The target is ribosomal protein S18-alanine N-acetyltransferase.

Target sequence: MAIQNPLPNLTFEPMRLCDLQEIIKIENECFEDPWSETYYALSLKRPRSSEHFYAARHENSIVGYIVFSILHEEAHILNLAVPVAYRRQGIAKYLLTSALKMIQAHDGREVFLEVAVSNLPAQYLYRQFGFRICGTRKNYYGRSKDAYVFRKGEEIHVV

Starting minibinder sequence: SNGNYNYSEAELIRIFFRIVKKVLKEMGKEKEEKAVEYFLDNYDTFKYMSPEKIEEKLKEHLQ

Predicted complex (target, then binder):
């Protein structure tokens, strides 16, 4: 039987306050140093125009999310999570593709992110999207847990 | 200021969570909402401060 990687009928929609408990469950599963529930709650109640909190949904369940900012011509991928149960089904690629399309539509010319030096699968994904290492942040994730800074800057696509 | 601080947004968020976790351990978890509101209201100012100065300002605010 055919092996199927992509989930059908994914949606890319803003996070809502009613999503909060699902988001926090995923955040705690995915990260050693998770963002706090209070931060998500307040950010959704009082959105800053530069910040974009989006979720991927499948059949009313949140299957991943991405947080990114766009300010002038510069954008940052701030957080990207897919719960373990939904990994290797193209959701991280879907989230990143969707966020990059929005960044491009808002005249974003450079996109930055930080990724753990030890996180080779994420680095591979980002390289496939045209990100390249442009710096290092020492101790970014804690003592002796460095991050690479990745940059994507040549792909301004006009439709 | 003598510091050359200009954090990316991701950097500032991570620094803030480290600082808030430390401060709330000292001053009480019930102050978290006020701490986070202060951060969101002053993001542009904190972007250019040392972590030590951010902590100082946060403690002053939460007193």
């Amino acid at each position: 039987m055919a092996i199927q990687n992509p989930l059908p009928n994914l949606t890319f929609e803003p996070m809502r306050l009613c999503d909060l408990q699902e988001i926090i469950k995923i955040e705690n599963e995915c990260f050693e140093d998770p963002w706090s529930e209070t931060y998500y709650a307040l950010s959704l109640k009082r959105p800053r125009s530069s910040e974009h909190f989006y979720a991927a949904r499948h059949e009313n369940s949140i299957v991943g999310y991405i947080v990114f900012s766009i300010l002038h011509e510069e954008a940052h991928i701030l957080n990207l999570a897919v719960p373990v149960a939904y990994r290797r089904q193209g959701i991280a690629k879907y989230l990143l593709t969707s966020a990059l399309k929005m960044i491009q539509a808002h005249d974003g010319r450079e996109v930055f992110l930080e990724v753990a030096v030890s996180n080779l699968p994420a680095q591979y994904l980002y390289r496939q999207f045209g990100f390249r290492i442009c710096g290092t942040r020492k101790n970014y994730y804690g003592r002796s847990k460095d991050a690479y800074v990745f940059r994507k800057g040549e792909e301004i696509h006009v439709v | 200021s003598n510091g050359n601080y200009n954090y990316s947004e991701a950097e500032l968020i991570r620094i803030f969570f480290r600082i808030v976790k430390k401060v709330l351990k000292e001053m009480g978890k019930e102050k978290e909402e006020k701490a986070v509101e202060y951060f969101l209201d002053n993001y542009d100012t904190f972007k250019y401060m040392s972590p030590e100065k951010i902590e100082e300002k946060l403690k002053e605010h939460l007193q």

All structures and effects on binding here are computed rather than measured, reflecting how a prediction model judges the interface.

The first variant carries A10V in the binder's first helix, and its predicted binding is weaker. Ala10 rests against the target's Leu78 and makes a backbone hydrogen bond to its Tyr140. With valine, the binder cannot be placed reliably. A branched side chain may be too bulky for such a close approach. The starting design remains the baseline, the best design so far, on which each variant is built.

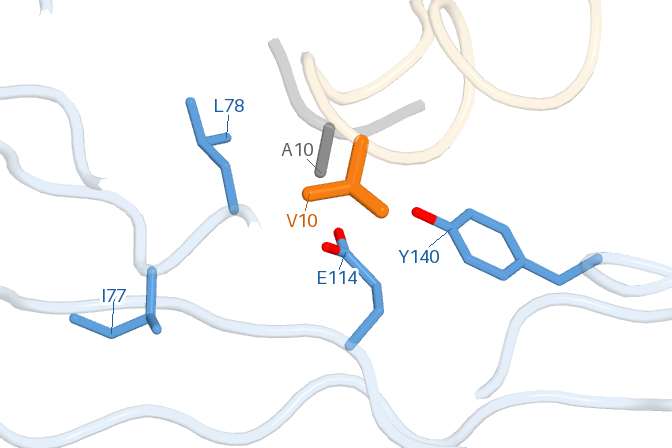
A10V beside target Leu78, Glu114 and Tyr140, with the old side chain in gray, the new one in orange and target residues in blue. Here and below, any dashes link polar atoms that lie close in one sampled model; the text follows the consensus of the predictions, so the two can differ.

Pairing R14K with V20L, both in the first helix, gives a variant that scores above the baseline. Lys14 lies against the target's Tyr140 and Tyr141 just as Arg14 does, keeping a long, positive side chain beside the rings. Neither Val20 nor Leu20 has a consistent target contact. The contacts do not explain the gain, and neither replacement can be credited alone. Both are carried forward.

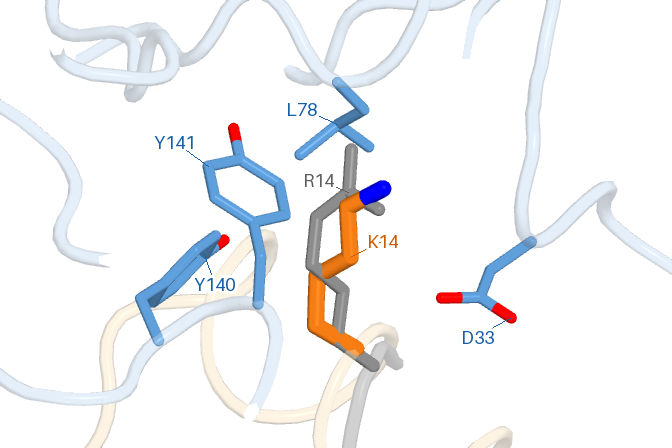
R14K with target Asp33, Leu78, Tyr140 and Tyr141.

E9P, at the start of the first helix, is predicted to diminish binding greatly. In this baseline, Glu9 forms a salt bridge with the target's Arg48, hydrogen-bonds to its Ser69 and touches its Leu78, although it also sits near the like-charged Glu51. The proline variant has no dependable bound arrangement. This particular design may rely on the polar contacts of Glu9, and the baseline is unchanged.

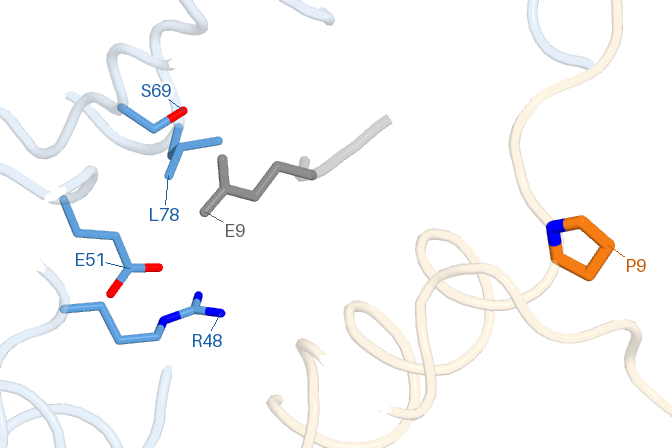
E9P laid onto the earlier design's pose, near target Arg48, Glu51, Ser69 and Leu78.

With Y43R in the second helix, predicted binding is much stronger. Tyr43 leans against the target's Arg48. Arg43 keeps that contact and adds a salt bridge to the target's Glu51. The new charge pair apparently outweighs the cost of bringing two arginines together, so a nearby like charge need not rule out a replacement. Arg43 joins the baseline.

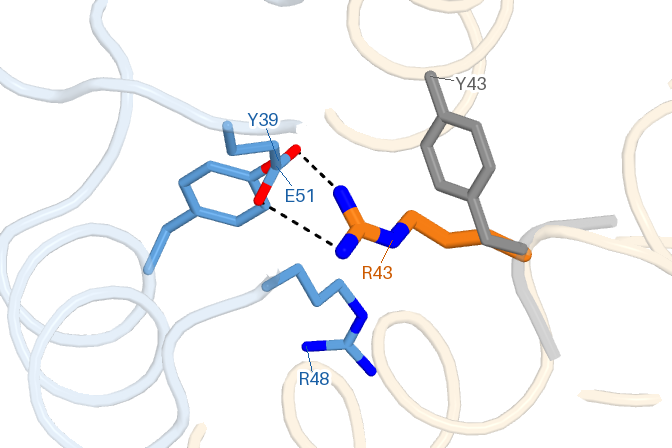
Y43R with target Tyr39, Arg48 and Glu51.

The replacement E11K, in the first helix, makes a poorer predicted binder. Glu11 forms a salt bridge with the target's Arg137 and lies against its Tyr140. Lys11 still touches Tyr140 and makes a backbone hydrogen bond to it, but the bridge is gone. Placing a positive charge near Arg137 is a plausible cause of the decline. Glu11 stays.

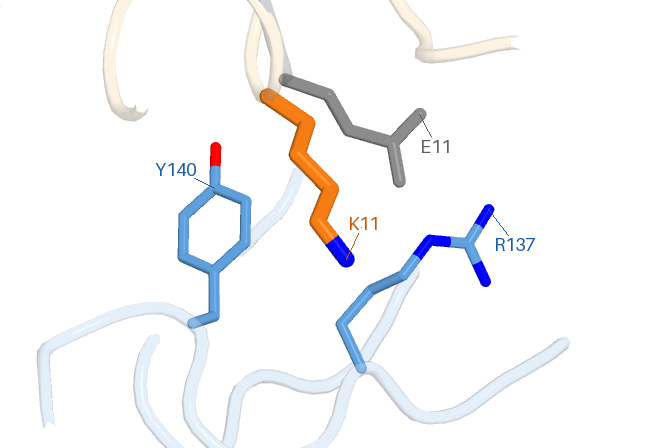
E11K beside target Arg137 and Tyr140.

E9P, now made in the baseline containing Arg43, is predicted to boost binding. Here Glu9 hydrogen-bonds to the target's Ser69 and sits near its Glu51, but has no bridge to Arg48. Pro9 instead rests against the target's His76. Elsewhere, binder Asp41 gains a salt bridge to Arg48, and binder Glu33 takes over from Glu37 against the target's Leu42. Pro9 is carried forward.

The same replacement thus has opposite outcomes in designs that differ only at position 43. One reading is that, once Arg43 anchors this region, Glu9 becomes dispensable and removing its charge relieves repulsion from Glu51. Proline is also generally well tolerated at the start of a helix.

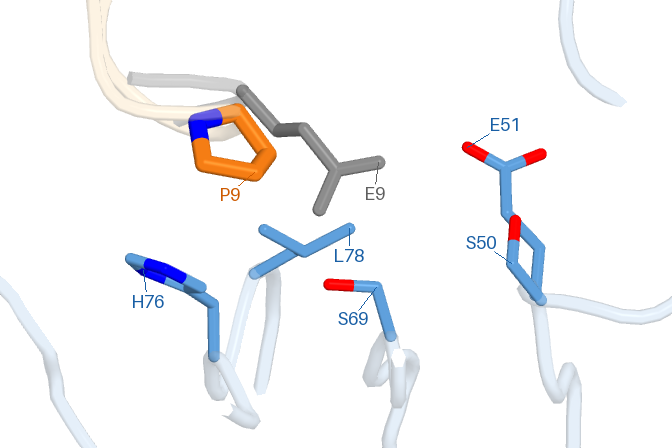
E9P with target Glu51, Ser69, His76 and Leu78.

The K14D variant scores below the baseline. Lys14 stretches along the target's Tyr140 and Tyr141, whereas Asp14 only grazes Tyr140. The contact with target Leu42 also passes from binder Glu33 back to Glu37. Lysine and arginine both offer length and a positive charge, which suit aromatic rings, and aspartate probably suffers from having neither. Lys14 is retained.

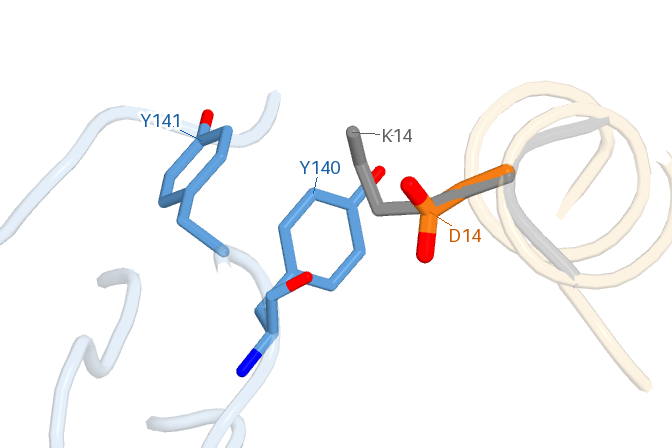
K14D beside target Tyr140 and Tyr141.

Combining F17Y in the first helix with V36A in the second leaves predicted binding far weaker. Phe17 contacts the target's Trp35, Ser36 and Tyr39, while Tyr17 keeps only Ser36. Binder Val36 nestles among the target's Thr38, Tyr39 and Leu42, while Ala36 scarcely reaches Leu42. The surroundings shift too: binder Pro9 and Ala10 meet target Leu78, Ala10 loses its bond to Tyr140, and binder Glu32 moves its hydrogen bond from Ser36 to Thr38. Poorer coverage of a hydrophobic patch is the likely cause, though the blame cannot be divided between the replacements. Neither is kept.

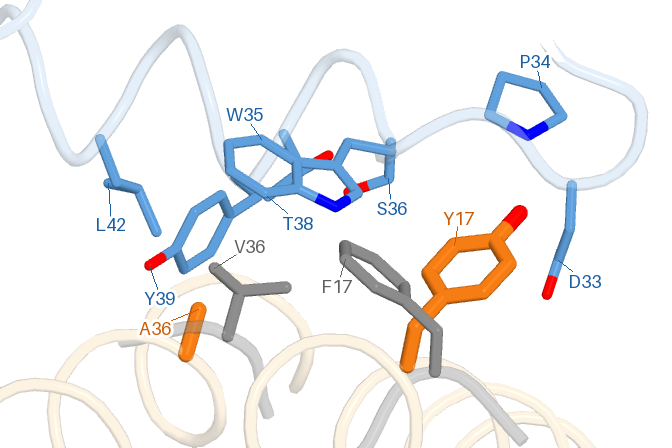
F17Y and V36A with target Trp35, Ser36, Thr38, Tyr39 and Leu42.

A variant with F17S alone is expected to be a much weaker binder. The small, polar serine makes no lasting contact where the phenylalanine ring meets the target's Trp35, Ser36 and Tyr39. Binder Glu11 also stops nestling against target Arg137. Since only one residue changes, this is more direct evidence that a large nonpolar ring matters at position 17. Phe17 remains.

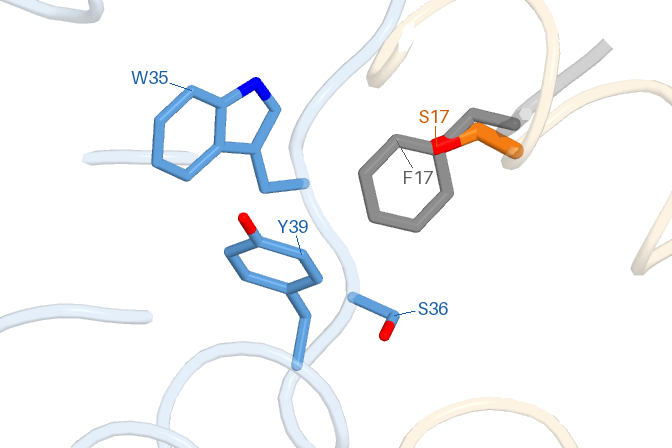
F17S near target Trp35, Ser36 and Tyr39.

E11F leaves predicted binding about the same. Phe11 cannot form the glutamate's salt bridge, but it still lies against the target's Arg137 and Tyr140, and binder Ala10 gains contact with target Leu78. The ring's broad surface may make up for the lost charge pair. Read alongside E11K, this suggests that the bridge is replaceable while a positive charge is unwelcome. The baseline keeps Glu11.

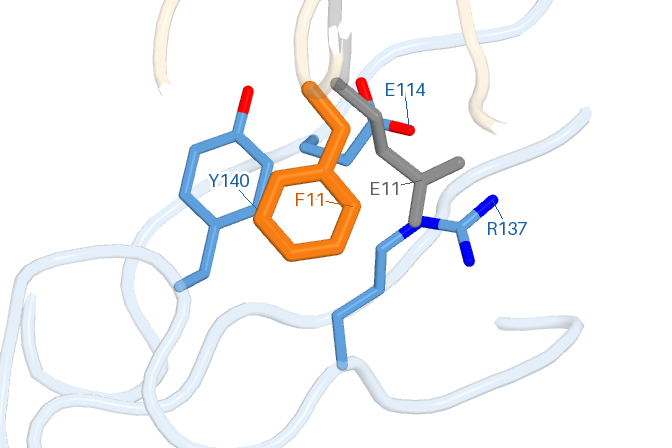
E11F with target Glu114, Arg137 and Tyr140.

The A10G variant scores roughly level with the baseline. Both residues hydrogen-bond to the target's Tyr140 through the backbone, which requires no side chain. Together with the valine result in the starting design, this suggests that position 10 mainly needs to be small. Ala10 stays.

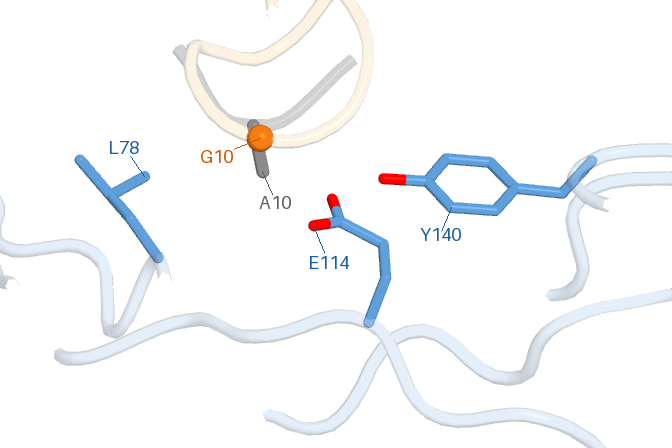
A10G near target Leu78, Glu114 and Tyr140.

L40D, in the second helix, yields a far poorer predicted binder. Leu40 fits against the target's Tyr39, Leu42 and Arg48, with a backbone hydrogen bond to Arg48. Asp40 keeps that bond and forms a salt bridge to Arg48, but gives up the nonpolar contacts. Among other shifts, binder Asp41 loses its own bridge to Arg48, and binder Arg43 gains a hydrogen bond to Tyr39. The variant seems to trade one bridge for another while leaving hydrophobic surface uncovered. Leu40 is retained.

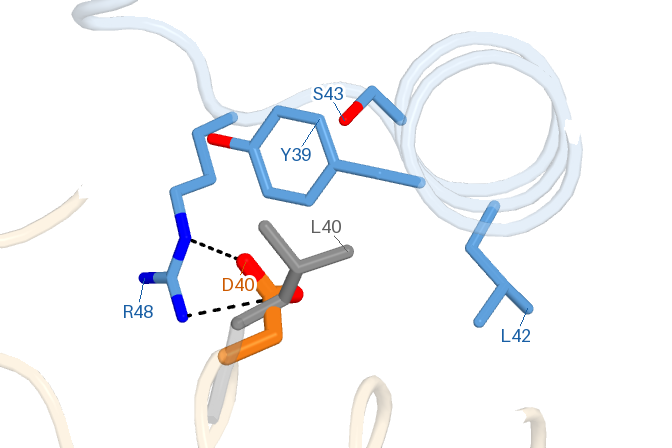
L40D with target Tyr39, Leu42, Ser43 and Arg48.

Together, R18E in the first helix and R43I in the second score far below the baseline. Arg18 donates a hydrogen bond to the backbone of the target's Tyr140, and Arg43 pairs with its Glu51. The variant cannot be positioned with any certainty, so its contacts are unknown. Glutamate cannot donate that bond and isoleucine cannot form a salt bridge, so either loss, or both, could be responsible. Both arginines stay.

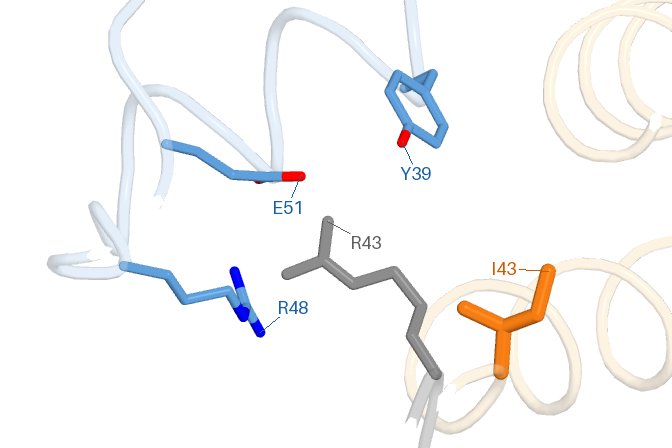
R43I laid onto the earlier design's pose, near target Tyr39, Arg48 and Glu51.

Predicted binding with E32S, in the second helix, is weaker. Glu32 hydrogen-bonds to the target's Ser36 and runs alongside its Thr38. Ser32 merely brushes Thr38, and binder Phe17 also loses touch with Ser36. Serine can form hydrogen bonds, but it is probably too short to make this one. The baseline keeps Glu32.

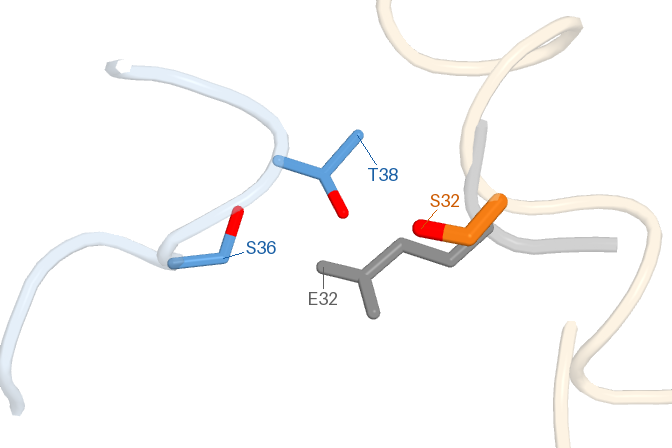
E32S beside target Ser36 and Thr38.

F39V, further along the same helix, is predicted to diminish binding. The binder's Phe39 meets the target's Tyr39, whereas Val39 has no regular partner on the target. Among the accompanying shifts, binder Ile13 leaves Tyr39 and touches target Leu78, and binder Asp44 replaces Asp41 in the bridge to Arg48. Valine is hydrophobic too, so the missing quality is probably reach or ring shape. Phe39 remains.

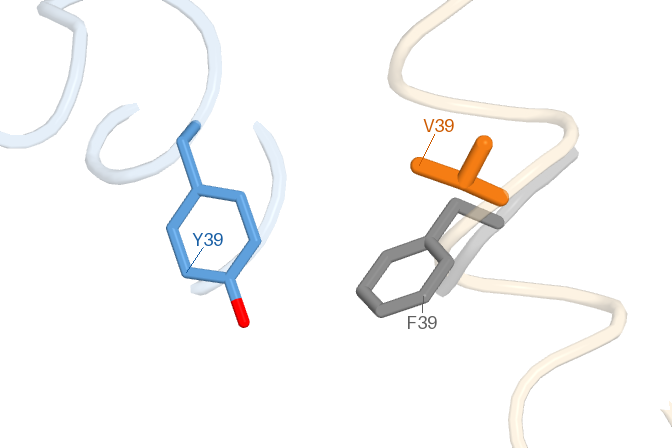
F39V beside target Tyr39.

The P9T variant is expected to be a much weaker binder. Pro9 touches the target's His76, while Thr9 sits against its Leu78. Binder Ala10 also meets Leu78, and binder Arg18 gains contacts with target Asp33 and Tyr141. In the second helix, however, Asp41 loses its salt bridges to target Arg46 and Arg48, and Glu33 leaves target Leu42. Proline's rigid ring may help seat the binder so that both helices engage. Pro9 is kept.

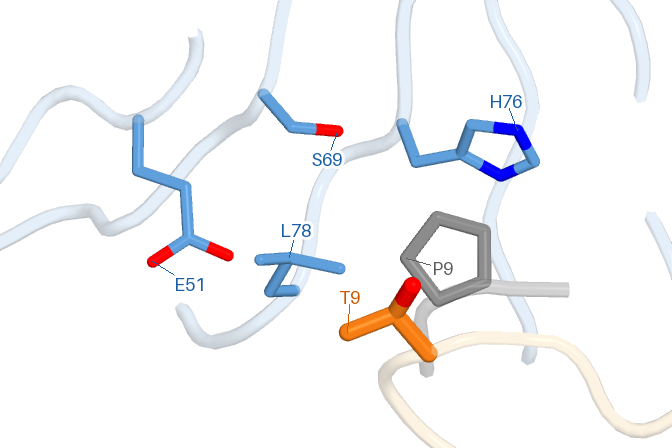
P9T with target Glu51, Ser69, His76 and Leu78.

The best design overall carries E9P, R14K, V20L and Y43R. Its predicted binding is far stronger than that of the starting design, and its interface is modelled with confidence.

Final sequence: SNGNYNYSPAELIKIFFRILKKVLKEMGKEKEEKAVEYFLDNRDTFKYMSPEKIEEKLKEHLQ

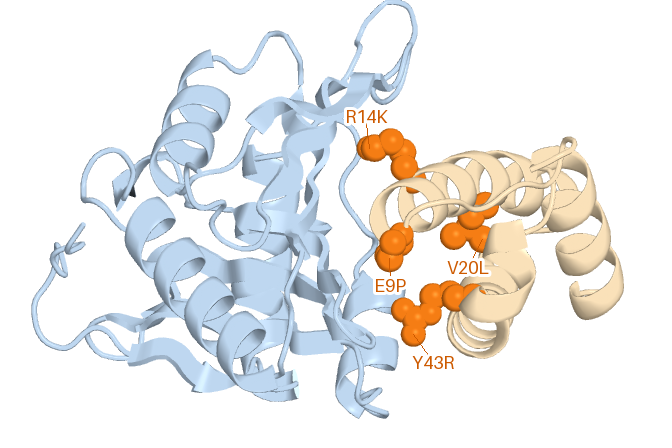
The whole final complex, with the target in pale blue, the binder in pale orange and side chains that differ from the start as orange spheres.

For this target, the predictions favor a binder that covers the hydrophobic surface around Trp35, Tyr39 and Leu42. On the binder, that means phenylalanine at 17 and 39 and leucine at 40, supported by Ile13 and Val36, whose separate contributions are untested. Small polar or charged residues at 17 and 40 carry large predicted costs, even when a new salt bridge forms.

Around that core, the predictions favor Arg43 paired with the target's Glu51, and a glutamate at 32 long enough to reach the target's Ser36. Binder Asp41 complements the target's Arg46 and Arg48 in the model. Proline is preferred at 9, but only with Arg43 present, and threonine is a poor substitute.

Facing the target's Tyr140 loop, the favored binder has alanine or glycine at 10, glutamate or phenylalanine at 11, and a long, positive side chain at 14, with Arg18 reaching the loop's backbone. The predictions argue against valine at 10, lysine at 11 and a short acidic residue at 14.